The surface this binder covers on its target, a Clostridium dinitrogenase iron-molybdenum cofactor biosynthesis domain-containing protein, spans two helices, a strand and adjoining loops. It mixes aromatic and aliphatic side chains with charged and polar ones. All structures and effects on binding here come from computation, not experiment.

Target sequence: MSYKVAIGTSDGKFVNQHFGKAAQFAIYEVEDKKFNLLEVRENNPACGDNGHQENAMYDSINLLLDCKIVLISMIGVGPDQVLFDKGILSYETSDSIENALQYVSSNIEGKYF

Starting minibinder, 76 residues: QNIRDNLSRKEYREKLAEIKFLLFGYIPELSANRKNKEALEIIEILREQLPGDLLVERVYEFIKEEYEKQKKEEEQ

Backbone model:
């Protein structure tokens, strides 16, 4: 079975975006420790030019409801809690996307998803 | 009011981090070392603390299956 991982990235190479500041999420499909990019989803970050907005946080989370894991460089406790309660694991890393996906598929596990 | 909110959020943040570590660090490590009985005991405690939690139940079903597989292997 396959599952989706959302990645906060600005360059398509590294996990480098704070959840509240990510302008996009790269969506990967993971199956049997293999992974491939499905799409890039545009996002209106919660910490945009008009300041922090709770609606923008929920809009970002709602964009990711089909994902099981979110990889980002940093996440606040509020969005982390909401994701967790919805069965979505947020994982903080600054590694390359490839290394982060290898870690997730080996250690956090397609076994659970 | 804000002081209470800050203490509750700090306590919840620490609890959430502990739960994630148990679910996705410690319990999987126990299972990888074939200590599935021990893993099952810990996940059952988490199920009592967080009844109906989606991530807890998902890990529970996996560990329960691994425990049953191991028991059958050891009976042969």
């Amino acid at each position: 079975m396959s599952y989706k991982v959302a990645i906060g990235t600005s360059d398509g190479k590294f996990v480098n975006q704070h959840f509240g500041k990510a302008a996009q999420f790269a969506i990967y499909e993971v199956e049997d420790k293999k992974f491939n990019l499905l799409e890039v989803r545009e996002n209106n970050p919660a910490c945009g030019d008009n300041g922090h907005q709770e609606n923008a946080m929920y809009d970002s989370i709602n964009l990711l409801l089909d994902c099981k894991i979110v990889l980002i460089s940093m996440i606040g406790v509020g969005p982390d809690q909401v994701l967790f309660d919805k069965g979505i694991l947020s994982y903080e890393t600054s590694d390359s996307i490839e290394n982060a996906l290898q870690y997730v598929s080996s250690n956090i596990e397609g076994k659970y998803f | 009011q804000n002081i209470r909110d800050n203490l509750s959020r700090k306590e919840y943040r620490e609890k959430l981090a502990e739960i994630k570590f148990l679910l996705f660090g410690y319990i999987p490590e126990l299972s990888a070392n074939r200590k599935n009985k021990e893993a099952l005991e810990i996940i059952e405690i988490l199920r009592e603390q967080l009844p109906g939690d989606l991530l807890v139940e998902r890990v529970y079903e996996f560990i329960k299956e691994e425990y049953e597989k191991q028991k059958k292997e050891e009976e042969q």

Binder helix 1 runs from the target's V77 past D80, F84 and L89 to Y112, while helix 3 covers its G87, Y112 and F113. Every residue cited from 68 upward is the target's, and lower numbers are the binder's. Each candidate is made from, and compared with, the best design so far.

R4L replaces a binder loop arginine that has no lasting target contact. When it is introduced, predicted binding declines sharply. The candidate cannot be placed reliably on the target, a result the contacts do not explain.

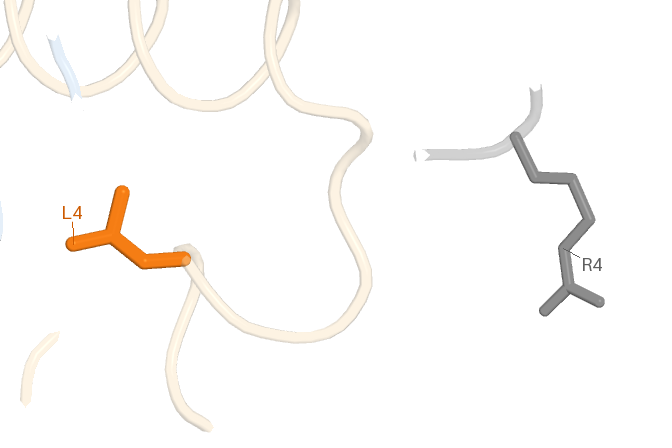
R4L on the earlier pose, old side chain gray and new orange, with no target residue (otherwise blue) near enough to draw. Dashes in these pictures mark polar contacts in a single prediction; the text follows the consensus of the predictions, so the two can differ.

R58A trims an arginine lying against the target's Y112 and F113, near the similarly charged K68. The computed verdict is detrimental, and the binding geometry becomes uncertain. Losing the aromatic packing may cost more than relieving the repulsion saves.

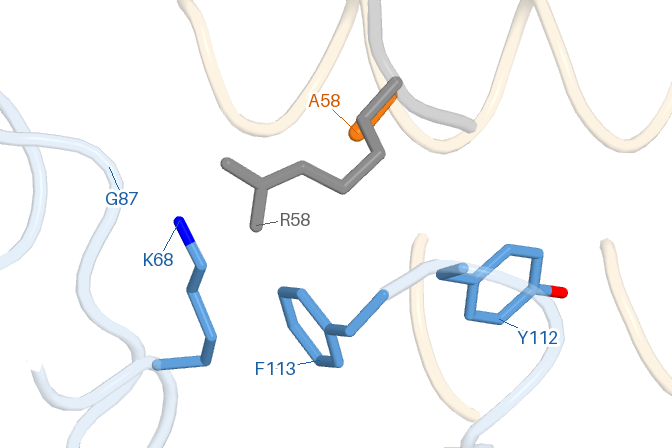
R58A on the earlier pose, with target K68, G87, Y112 and F113.

I19Y and P28E alter helix 1 residues that touch the target's F84 and Y112, respectively. Predicted affinity shows a large loss, with no dependable placement. Either extra bulk or a charge against an aromatic ring could be responsible.

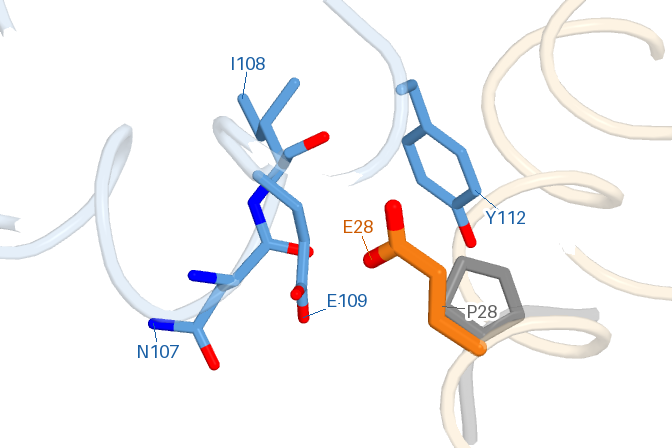
P28E on the earlier pose, with target N107, I108, E109 and Y112.

K20V removes a lysine that forms a salt bridge with the target's D80, hydrogen-bonds to S90 and rests on F84 and L89. With this edit, modelled binding declines steeply. No clear pose emerges, plausibly because valine has neither the reach nor the charge for those polar partners.

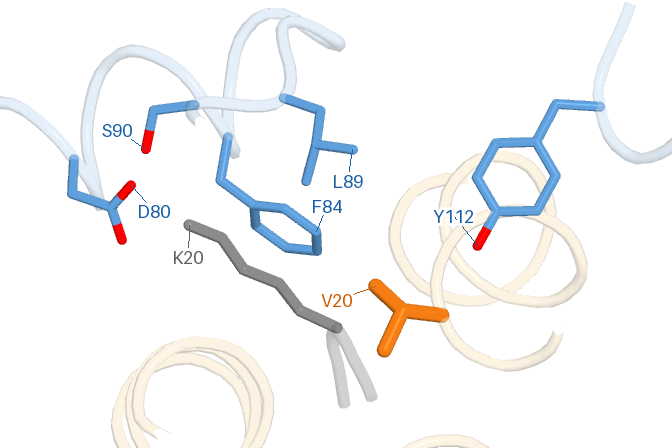
K20V with target D80, F84, L89, S90 and Y112.

L54Y and F62L change helix 3 where leucine meets the target's K86 and G87 and phenylalanine meets K111 and Y112. The pair is predicted to be strongly detrimental, and its placement is unresolved. Crowding at the loop or reduced aromatic packing might explain this.

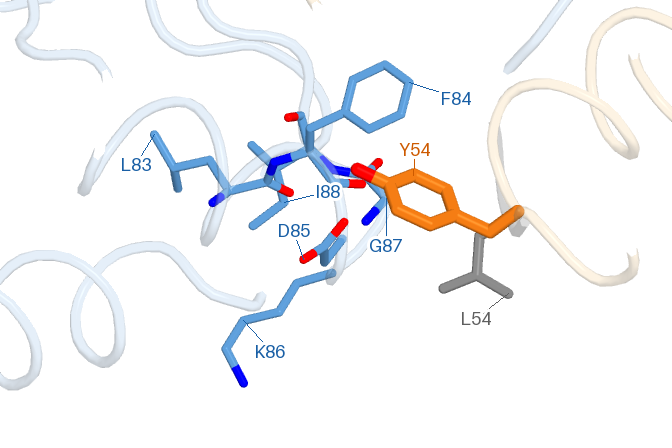
L54Y on the earlier pose, with target residues L83 through I88.

R13H and P28L replace the binder's contacts with target V77 and Y112, respectively. The result is a large loss of predicted affinity. Without a trustworthy pose the cause stays open, though histidine shortens one side chain and removing proline may reshape the backbone.

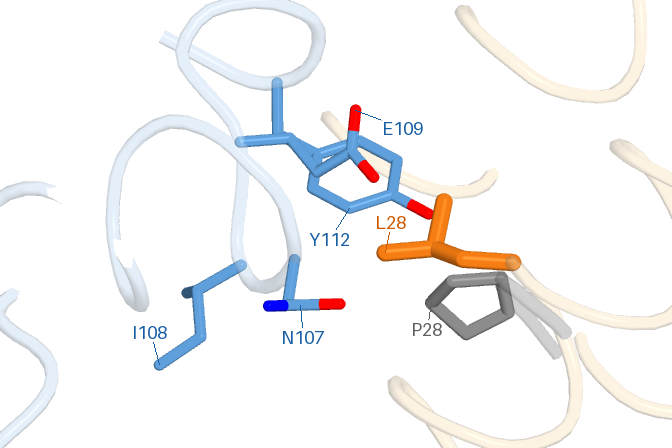
P28L on the earlier pose, with target N107, I108, E109 and Y112.

D53N and L54P edit neighbours: the aspartate touches the target's F84 near acidic D85, and the leucine touches K86 and G87. When both are introduced, predicted binding improves greatly, and they are carried forward. N53 adds a hydrogen bond to the F84 backbone, while P54 sits against G87. Removing charge repulsion may help, as may proline's rigidity at the start of helix 3, but their shares cannot be separated.

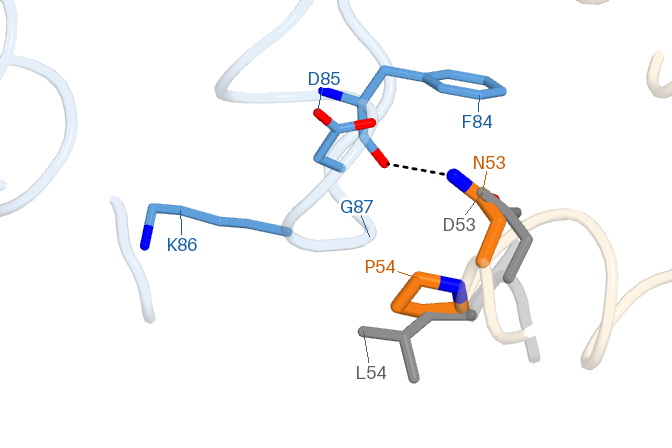
D53N and L54P with target F84, D85, K86 and G87.

R4L now comes with L55I. Binder R4 grazes the target's Q81, and L55 contacts F84, G87, L89 and F113. The computed verdict is beneficial, so both edits stay. L4 reaches F84 and I55 lets go of F113. Binder D5 and Y12 gain hydrogen bonds to Q81 and D80, although K20 loses its salt bridge. Since R4L alone fared badly, the gain presumably depends on L55I or on the changed background.

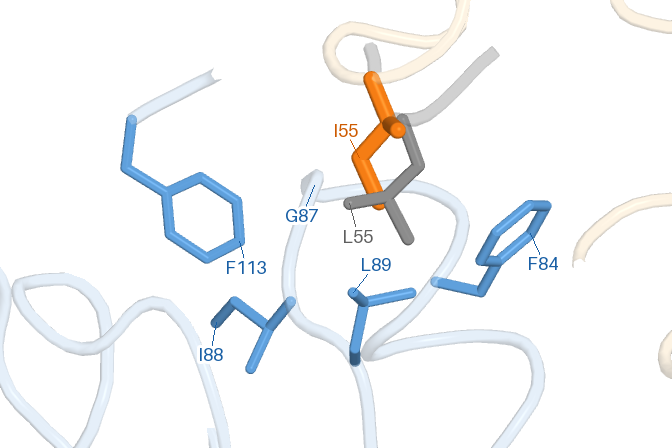
L55I with target F84, G87, I88, L89 and F113.

P54Y replaces the proline, which now rests against the target's K86 and G87. Predicted affinity suffers a large loss. Tyrosine only brushes G87, and the new hydrogen bonds from binder D5 and Y12 disappear. Both candidates with Y54 suggest that a large ring fits poorly here.

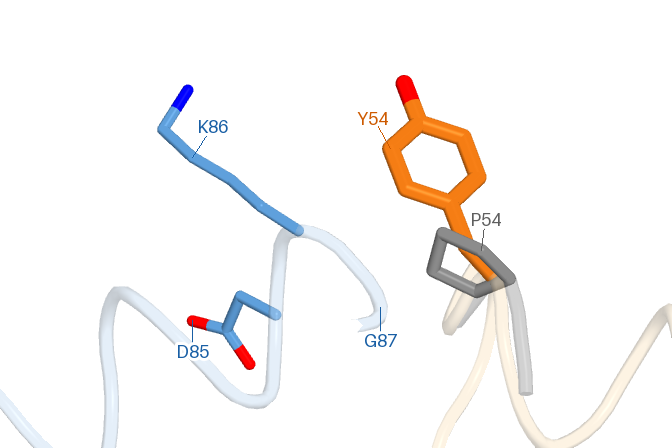
P54Y with target D85, K86 and G87.

F24N removes a ring nestled against the target's L89, I108 and Y112, while R58W replaces an arginine now hydrogen-bonded to the Y112 backbone. With both in place, modelled binding declines. N24 hydrogen-bonds to Y91 but keeps only I108 of its old partners, and W58 lies on Y112 and F113. These contacts probably fail to repay the lost packing and backbone bond.

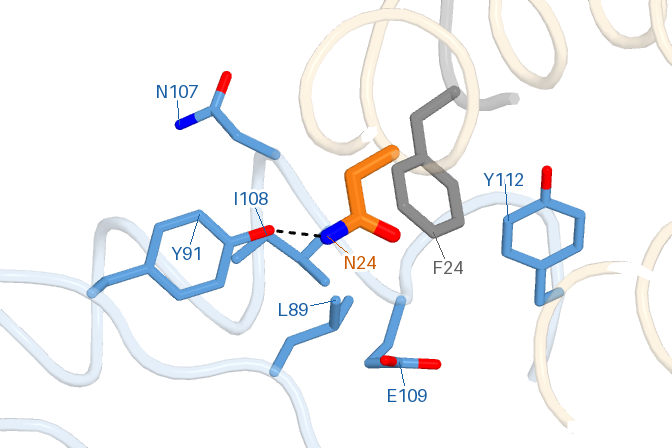
F24N with target L89, Y91, I108 and Y112.

Y12R exchanges a helix 1 tyrosine that touches the target's V77 and hydrogen-bonds to D80 and the Q81 backbone. The edit is predicted to be beneficial and joins the best design so far. R12 lies along V77 and Q81, hydrogen-bonding to the latter, while binder R13 and L16 regain contact with V77 and D80. Positive charge may suit this acidic helix, although R12 forms no salt bridge.

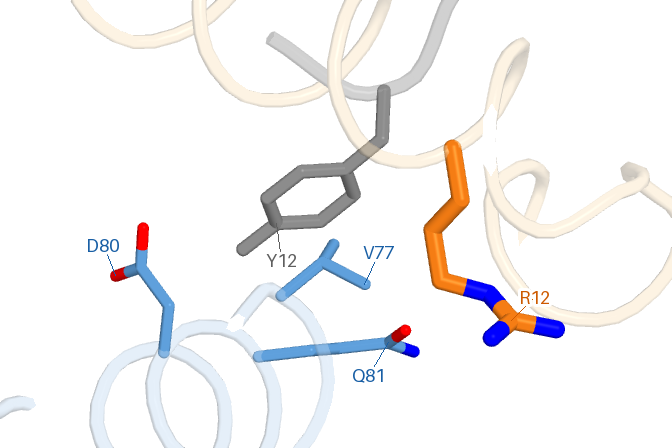
Y12R with target V77, D80 and Q81.

N2S shortens a binder loop residue that skims the target's Q81 and D85. Predicted affinity is about level, and the edit is not kept. Serine finds no stable partner, suggesting that this position contributes little.

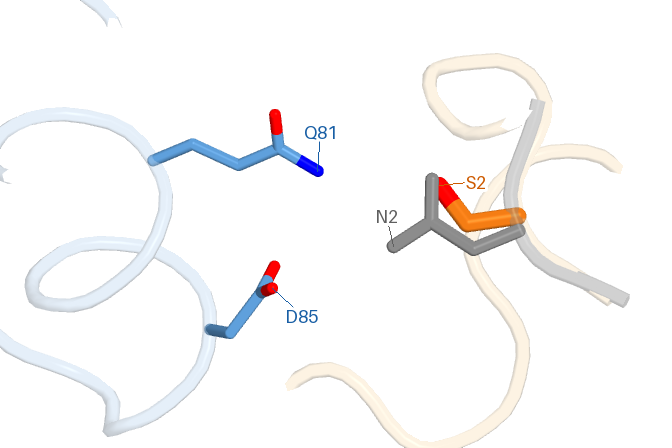
N2S with target Q81 and D85.

L4F and L23K replace two leucines, the first touching the target's Q81, the second touching F84 and hydrogen-bonding through its backbone to Y112. When they are introduced, computed binding declines sharply. The binder shifts, F4 loses hold of the target, and K23 keeps only the backbone bond. A charge probably suits F84 poorly, but either edit could contribute.

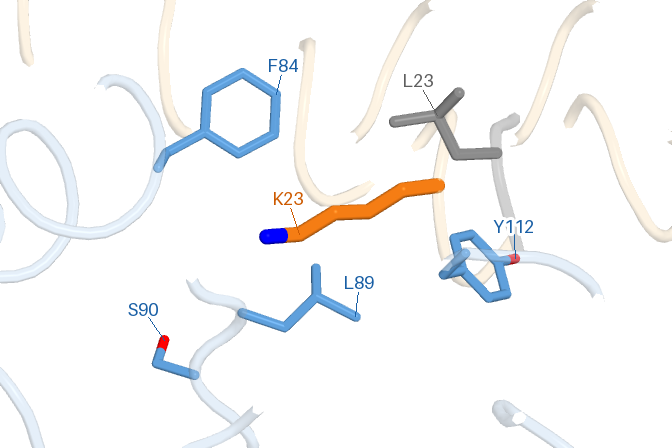
L23K with target F84, L89, S90 and Y112.

R13W and L23Y change the arginine on the target's V77 and that same leucine on F84. The modelled verdict is strongly detrimental. W13 hardly reaches V77, while Y23 meets L89, I108 and Y112 in place of F84, and binder F24 loses Y112. The tyrosine may compete for its neighbour's space, though its effect is not isolated.

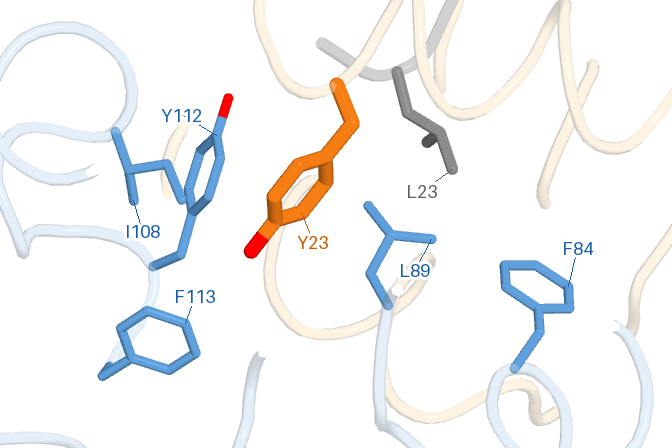
L23Y with target F84, L89, I108, Y112 and F113.

K20E reverses the charge of the lysine, which again pairs with the target's D80 and still contacts L89 and S90. A large loss of predicted affinity follows. Glutamate keeps the L89 contact but loses the S90 hydrogen bonds and puts negative charge beside D80. Together with K20V, this suggests that lysine's positive tip matters.

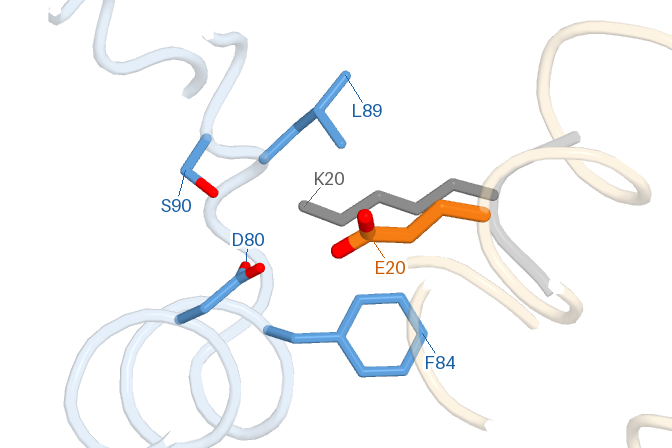
K20E with target D80, F84, L89 and S90.

N2G and F62Y alter the asparagine at the fringe of the target's Q81 and D85 and the ring against K111 and Y112. With these edits, predicted binding holds steady, and neither is retained. G2 has no persistent contact and Y62 keeps the same partners, so the added hydroxyl appears tolerated.

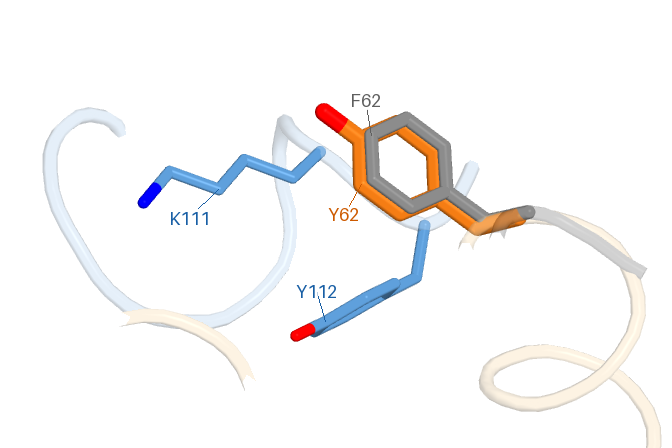
F62Y with target K111 and Y112.

G25P changes a helix 1 glycine with no regular target contact, and I55R changes an isoleucine seated among the target's F84, G87, I88 and L89. The computed verdict is strongly detrimental, with no reliable placement. Proline could distort the helix, and arginine could bury a charge in a nonpolar patch.

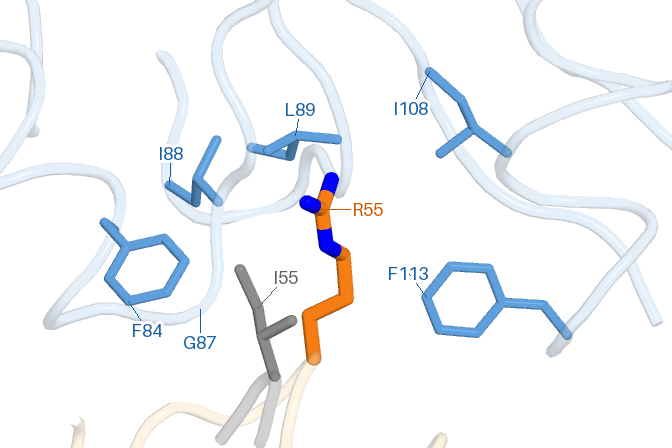
I55R on the earlier pose, with target F84, G87, I88 and L89.

The highest-ranked design is the Y12R candidate, which carries R4L, Y12R, D53N, L54P and L55I. It is predicted to bind far better than the start, with a confidently modelled interface.

Its sequence: QNILDNLSRKERREKLAEIKFLLFGYIPELSANRKNKEALEIIEILREQLPGNPIVERVYEFIKEEYEKQKKEEEQ

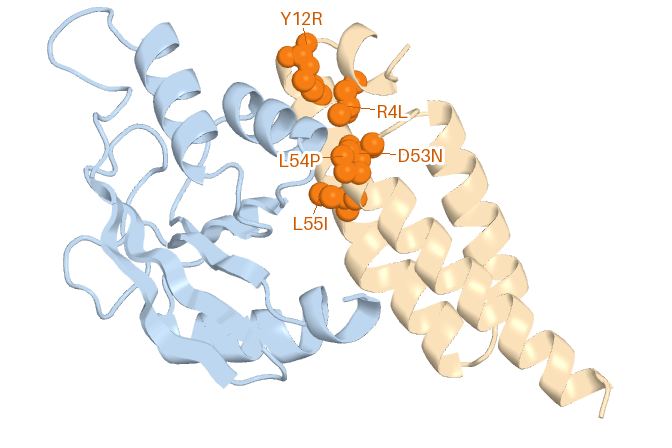
The whole final complex, target pale blue and binder pale orange, with side chains that differ from the start as orange spheres.

The predictions favor nonpolar cover for the target's F84, L89, I108 and Y112. Binder L16, I19, L23 and I55 supply aliphatic side chains around F84, and F24 spans the other three. P28, V59 and a ring at 62, either phenylalanine or tyrosine, also meet Y112, while the long R58 reaches F113.

Around that core, they favor lysine at binder position 20 for the target's D80 and S90, arginine at 12 for V77 and Q81, and the neutral N53 and compact P54 together beside F84 and G87. They argue against a short nonpolar or acidic residue at 20, tyrosine at 54 and alanine at 58. Less certainly, because these edits came in pairs, they also disfavor charge at 23, 28 or 55, tyrosine at 19 or 23, a small polar residue at 24 and proline at 25.